Shaping a minibinder for ribosomal RNA large subunit methyltransferase H

The target is this methyltransferase from Bacteroidia, or possibly one domain of it: MKLKLIVLGKTDKKDLQGLIEDYEARIRHYLPFEIEVIPDIKRSRNSSQEEVRNMEGKAILDRVKPSDIVFLFDEKGKPYSSRGFAKLLQKQMNAGHKQWILVVGGAFGFSKEVYNRAQGKISLSEMTFSHQMVRLLIVEQLYRANTILKGEPYHHD

The starting binder has 93 residues: PTLAEVLRAMRIYHDVLVRRVRELPGKASLARVIDAALEEGIAAERSLSGERRAREREQDQESLTGFVQLKLEPRAQRRFFRGFNREYRRDLQ

Folding the sequences together gives this model.
Amino acid sequence: MKLKLIVLGKTDKKDLQGLIEDYEARIRHYLPFEIEVIPDIKRSRNSSQEEVRNMEGKAILDRVKPSDIVFLFDEKGKPYSSRGFAKLLQKQMNAGHKQWILVVGGAFGFSKEVYNRAQGKISLSEMTFSHQMVRLLIVEQLYRANTILKGEPYHHD
Amino acid sequence: PTLAEVLRAMRIYHDVLVRRVRELPGKASLARVIDAALEEGIAAERSLSGERRAREREQDQESLTGFVQLKLEPRAQRRFFRGFNREYRRDLQ
């Protein structure tokens, strides 16, 4: 199973990007993994929140194949402990999916079409965290989940 | 615990962690990331319910220690966290 994290906009802070890349490299020891960056939408300057959500939604859906399993990081999603998240990852791998896509939304959330496409939602820990910090926390939790599944000494209860 | 007690403990936790990371050769970048995470965590503490925030605070602390673990060999990890725990307990009093 391939794992993909879709994010909106580049990580501008070098310190964060460096650590995100370290975790990305570590996750690749366990399964195929990539972070896909959707470029910022240039026409959003005068656009309504609804218009931005719809443009971002089209960009997200253009990157999704019919066979992909899509989960959203969303305030209204299900919260997971680190062991619970590891079990979710194992469940997706056992189901035999070709690709599991995790999506981090923009500042205005997801379009209706993105919500309709998704098979599940995961609660992010904090709405006040910057997009770049949230990405770091997600890749750390993805790495941690893999260490739990392999019984490696990174995670301590 | 009260909000004031939680914020005090969070500040001590992060201050001790940053101080010890800065003592490691070439880890200034990691120290800056941990400082940034403290500022965001403090802002978040006022916006969530107590039970939800407590869970998220535990996950945040796991992630911060995870960042340090990623950068250290196992023997160095044990020395680092033994010293961190001693200093955190001392400063928390």

The site combines target helices, bearing D15, L19, Y23, M133, L136 and E140, with loops that include L124 to S130. The binder faces it mainly through its second and third helices. All structures and binding outcomes here are computed, and none rests on an experiment. Each mutant is compared with the template, the best design so far, and substitutions always refer to the binder.

Problem. F67, in binder helix 3, lies against target L19, Y23, L136 and E140. What does F67->E do?

Solution. The mutant is far less likely to bind, by the model, and has no reliable placement. A carboxylate probably suits neither the nonpolar surroundings nor the charge of target E140.

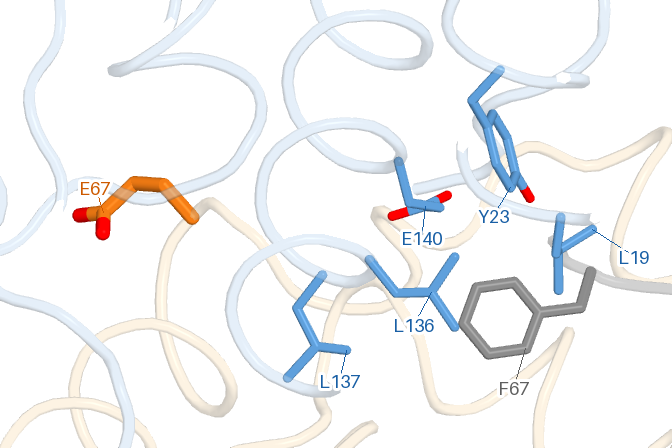
F67->E is overlaid on the template pose by target L19, Y23, L136 and E140, with the old side chain gray, the new orange and target residues blue. In every panel, a dashed line is a polar contact in that particular model; some don't hold up in repeat predictions, and the text doesn't count them.

Problem. Binder R32, in helix 2, forms a salt bridge with target D15, while binder E56, in helix 3, touches target S125 near the like-charged E126. How does R32->G + E56->K fare?

Solution. It scores below the template. K56 hydrogen-bonds to the backbone of target L124, but G32 makes no lasting contact. Losing the salt bridge and putting glycine in a helix may outweigh any relief of repulsion.

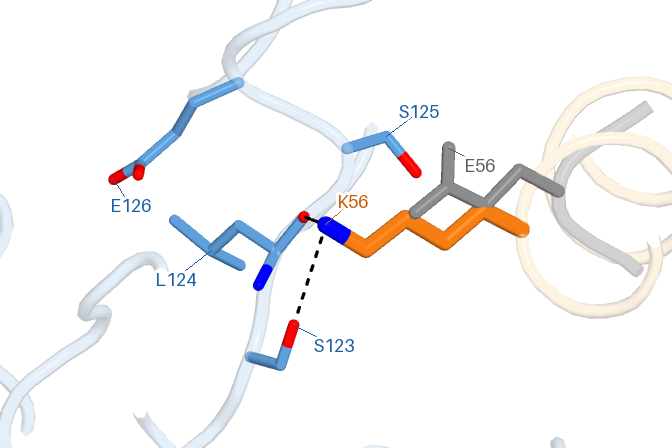
E56->K is shown beside target S123 to E126.

Problem. Neither E45 in helix 2 nor R53 in helix 3 of the binder touches the target consistently. What follows from E45->A + R53->A?

Solution. The modelled interface improves, and this mutant becomes the template. A45 only grazes target M127, but binder A44 now rests on that residue, and binder R55 and E56 bond with target E126 and S125, respectively. The small, helix-favoring alanines may let their neighbors settle against the loop, though neither can be credited alone.

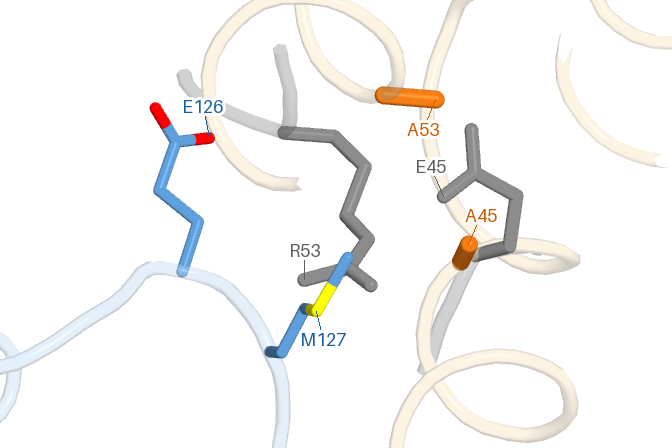
E45->A + R53->A appears with target E126 and M127.

Problem. In binder helix 2, S29 hydrogen-bonds to target D15, and E40 bonds to target S130 while touching F129 and M133. What about S29->Y + E40->M?

Solution. The pair is predicted to destabilize the complex severely, leaving no trustworthy pose. Lost hydrogen bonds or tyrosine's bulk could contribute, but the effects cannot be separated here.

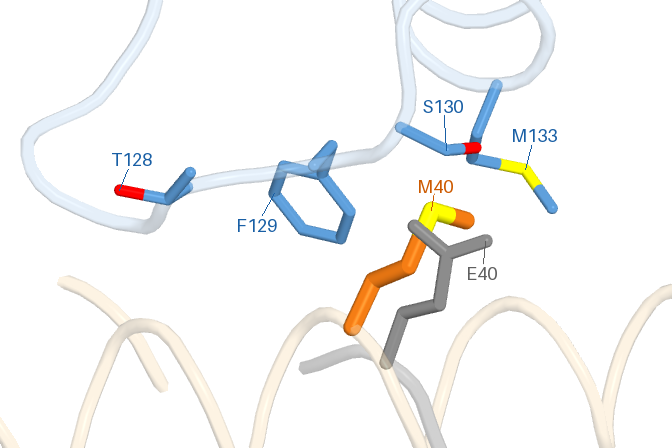
E40->M is superimposed on the template pose near target F129, S130 and M133.

Problem. Binder F67 sits among target L19, Y23, L136 and E140, whereas E73, in a binder loop, has no regular partner. Where does F67->I + E73->G rank?

Solution. Far below the template. I67 keeps the same partners, so the contacts explain little, although binder E40 leaves target M133. Isoleucine may fill the space less well, or glycine may loosen the loop.

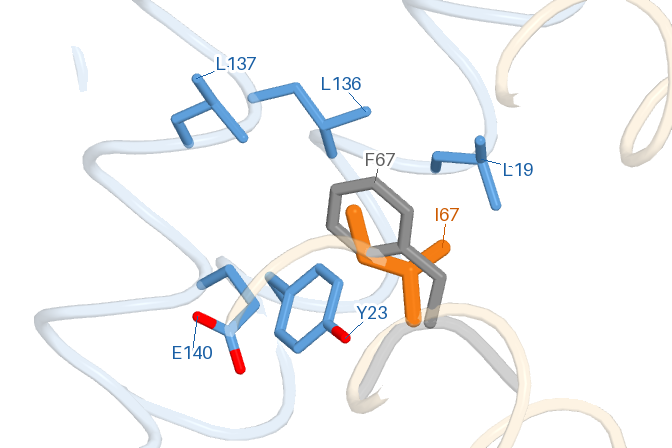
F67->I is drawn among target L19, Y23, L136 and E140.

Problem. Binder R32 pairs its charge with target D15. What happens with R32->H?

Solution. The modelled interface deteriorates sharply, and the binder's position becomes uncertain. Histidine is shorter and mostly neutral, so this particular template may depend on the salt bridge.

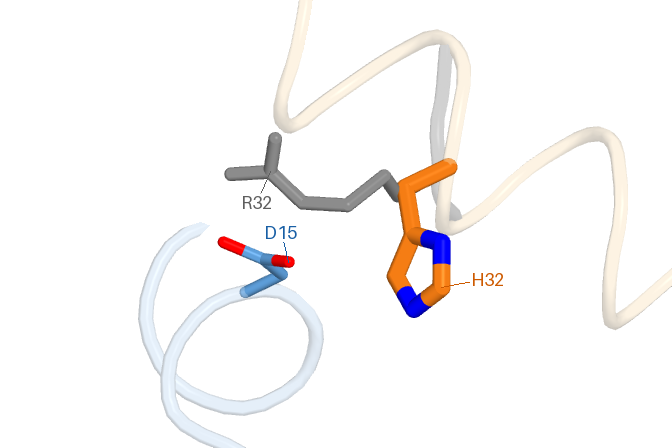
R32->H is laid over the template pose beside target D15.

Problem. Binder L30, in helix 2, brushes target L19, and the binder's loop residue L48 brushes target E126 and M127. How does L30->Y + L48->R compare?

Solution. By the model, binding is much less likely, and no dependable arrangement emerges. Such light contacts offer little explanation, though the larger side chains might crowd the interface or the binder's own fold.

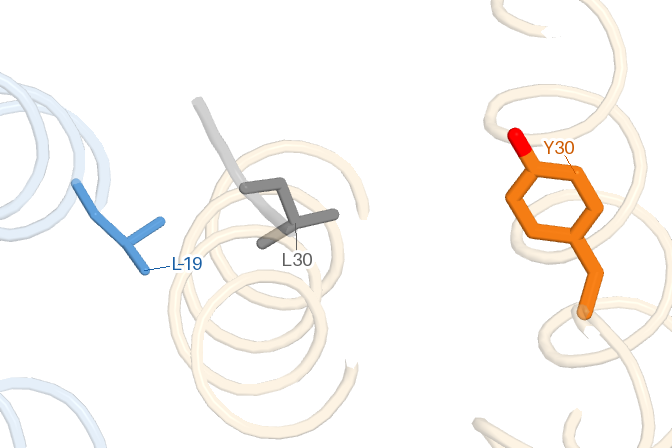
L30->Y is placed on the template pose next to target L19.

Problem. The backbone of binder G66, in helix 3, hydrogen-bonds to target Y23 and Y154. What would you expect of G66->Y?

Solution. It scores far below the template, without a convincing pose. Glycine probably allows a close approach that leaves no room for a ring.

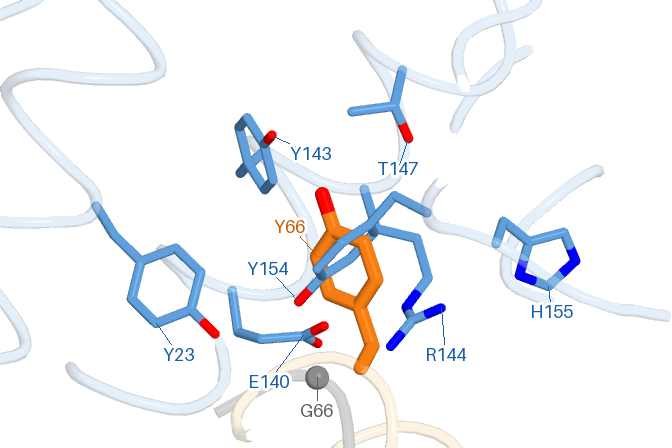
G66->Y is overlaid on the template pose among target Y23, Y143, R144 and Y154.

Problem. Binder E40 bonds to both the backbone and side chain of target S130, beside F129 and M133. What does E40->L do?

Solution. It is predicted to destabilize the complex greatly, and the model cannot place it with confidence. Branched, nonpolar leucine cannot make those bonds and may also fit poorly.

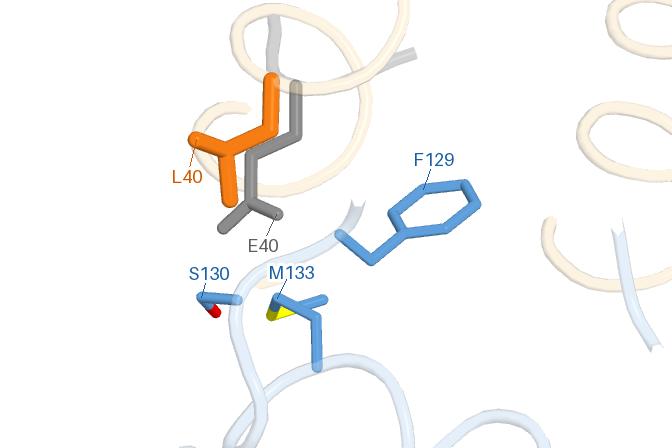
E40->L is shown with target F129, S130 and M133.

Problem. In binder helix 3, F67 covers the patch around target Y23, and Q69 leans on target Y154 and bonds to its backbone. How does F67->I + Q69->E turn out?

Solution. The modelled interface deteriorates markedly. E69 bonds to target H156 instead, and binder L70 loses its backbone bond to target R26. I67 keeps its partners, yet both mutants carrying it fare badly, which suggests, without proving, that the aromatic ring matters.

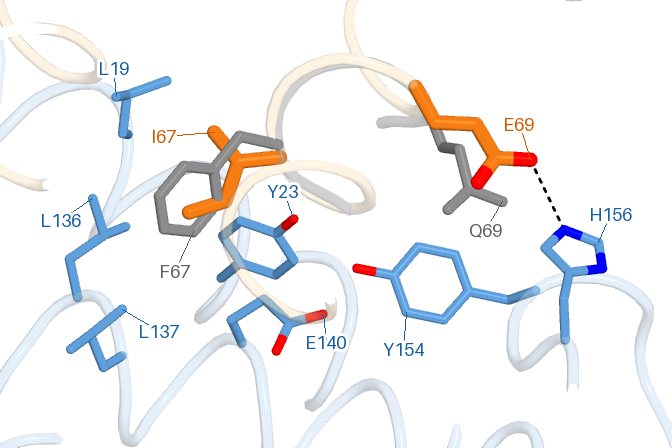
F67->I + Q69->E appears with target L19, Y23, Y154 and H156.

Problem. Binder D60, in helix 3, rests against target M127. What comes of D60->L?

Solution. The mutant is more likely to bind, by the model, and becomes the template, keeping both alanines. L60 meets target F129 and binder L48 regains target E126, although binder G66 loses its bond to target Y154. Leucine plausibly suits this greasy patch better than a charge that must shed water.

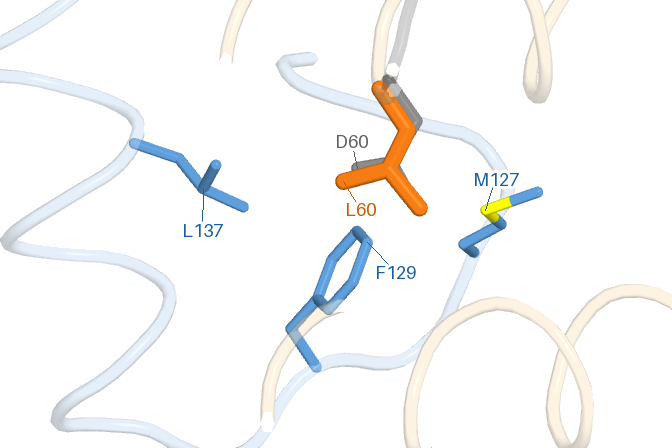
D60->L is drawn beside target M127, F129 and L137.

Problem. Binder E40 still bonds to target S130, and binder E62, in helix 3, bonds to target S82 and forms a salt bridge with R144. What about E40->M + E62->Q?

Solution. It scores about level with the template, which stays. M40 lies against target F129, S130 and M133, while Q62 keeps only a backbone bond to target R144. Flexible methionine may make up for lost bonds through packing, at least in this background.

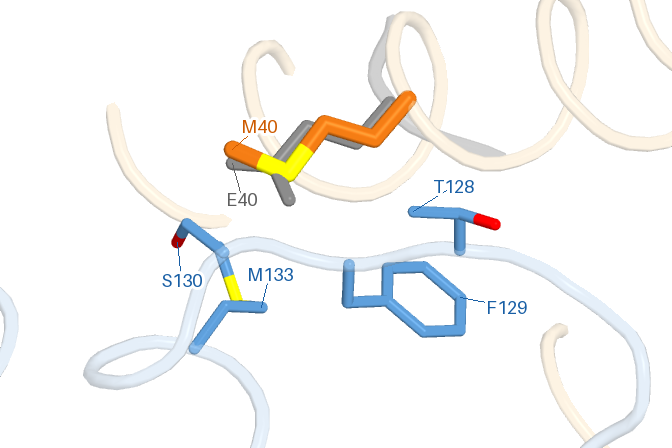
E40->M is seen against target T128, F129, S130 and M133.

Problem. In binder helix 2, G41 and A45 both skim target M127, and G41 also skims target F129. What does G41->V + A45->I bring?

Solution. The pair is predicted to destabilize the complex. Both new residues press on target M127, and V41 on F129 too, but binder L48, Q59 and L60 lose contacts. The added bulk may hold helix 3 away from the target.

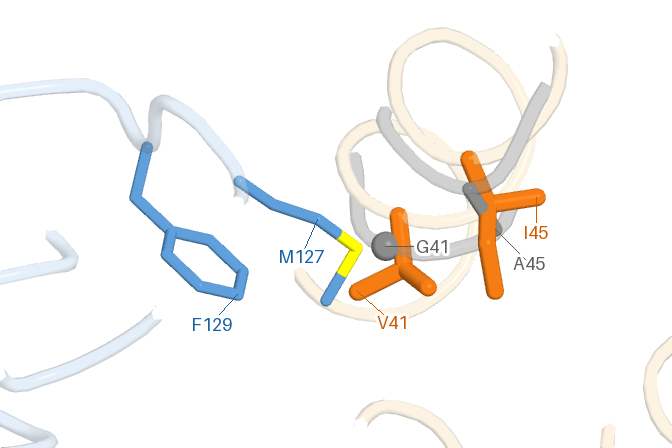
G41->V + A45->I is shown by target M127 and F129.

Problem. In the template carrying L60, binder R32 touches target D15 and forms a salt bridge with it. How does R32->H fare here?

Solution. The modelled interface is about as good, and the template is retained. H32 hydrogen-bonds to target D15, while binder Q59 loses its bond to target Y80. This substitution is very costly alongside binder D60, so L60 seems to make the interface more tolerant.

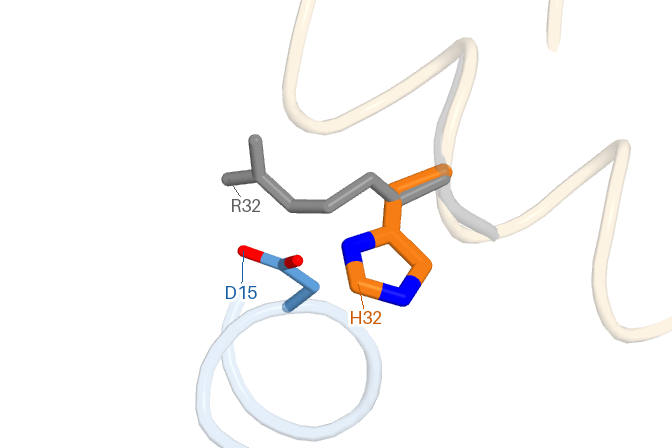
R32->H is drawn next to target D15.

Problem. Binder E56 lies along target S125 to M127, making hydrogen bonds, and binder L60 touches target F129. Where does E56->G + L60->V land?

Solution. It is about as likely to bind, by the model, and is not carried forward. V60 still reaches target F129, G56 makes only faint contact, and binder Q59 shifts to target L124 and S125. Removing an acid near target E126 may offset the lost bonds.

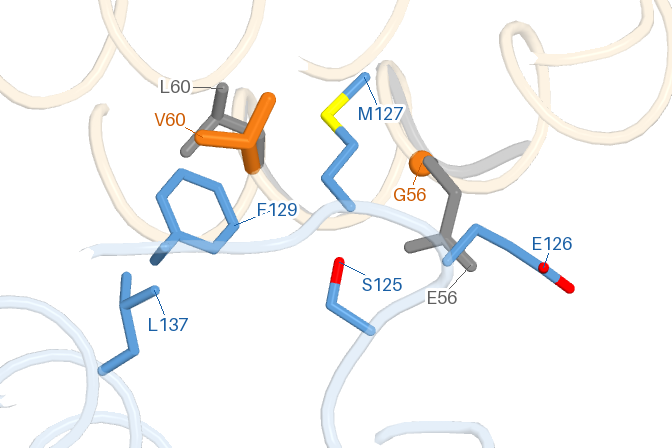
E56->G + L60->V appears with target S125, E126, M127 and F129.

Problem. Binder A44, in helix 2, sits on target M127. What is the effect of A44->S?

Solution. The mutant scores roughly the same, leaving the template in place. S44 adds a bond to the backbone of target T128, but binder E40 loses one bond to target S130 and its contact with M133. Gain and loss appear to cancel.

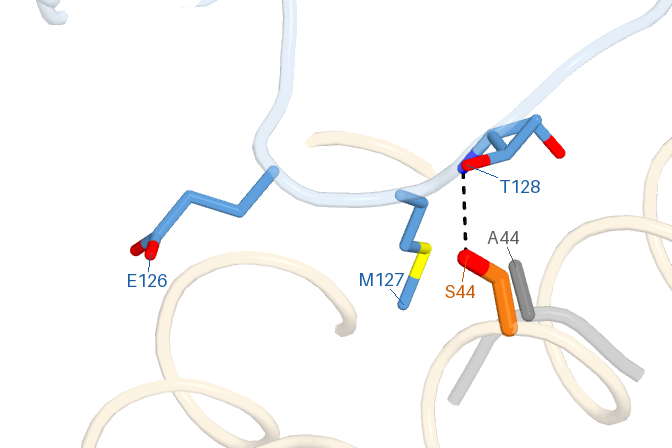
A44->S is shown beside target E126, M127 and T128.

Problem. Binder E40 and Q69 hydrogen-bond to target S130 and Y154, respectively. What results from E40->R + Q69->F?

Solution. Predicted binding becomes far less likely, with no credible pose. Arginine reverses a charge and phenylalanine removes a polar group, so either could disrupt those bonds.

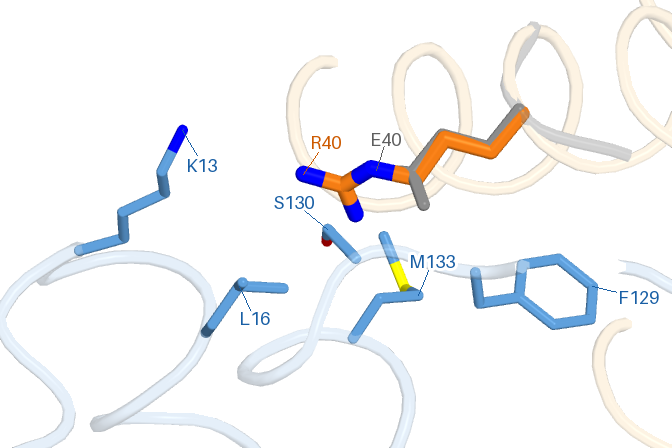
E40->R is superimposed on the template pose near target K13, L16, S130 and M133.

The best design overall carries E45->A + R53->A + D60->L and scores far above the start: PTLAEVLRAMRIYHDVLVRRVRELPGKASLARVIDAALEEGIAAARSLSGERAAREREQLQESLTGFVQLKLEPRAQRRFFRGFNREYRRDLQ

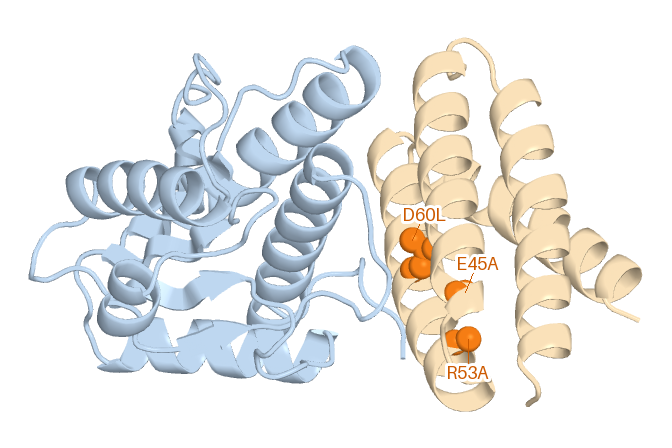
The whole final complex has the target in pale blue, the binder in pale orange and the side chains that differ from the start as orange spheres.

What, then, does this target want? In binder helix 3, the predictions favor phenylalanine at 67 against target L19, Y23 and L136, glycine at 66, and a nonpolar residue at 60 against target F129. They also favor alanines at 45 and 53, taken together, and small helix 2 side chains facing target M127.

Around this core, the preferred design keeps polar links from binder R32 to target D15, E40 to target S130 and Q69 to target Y154. With L60 present, the model tolerates histidine at 32, or methionine at 40 together with Q62. The predictions argue against an acid at 67, a ring at 66, leucine at 40 in the background tested, and added bulk at 41 and 45 together.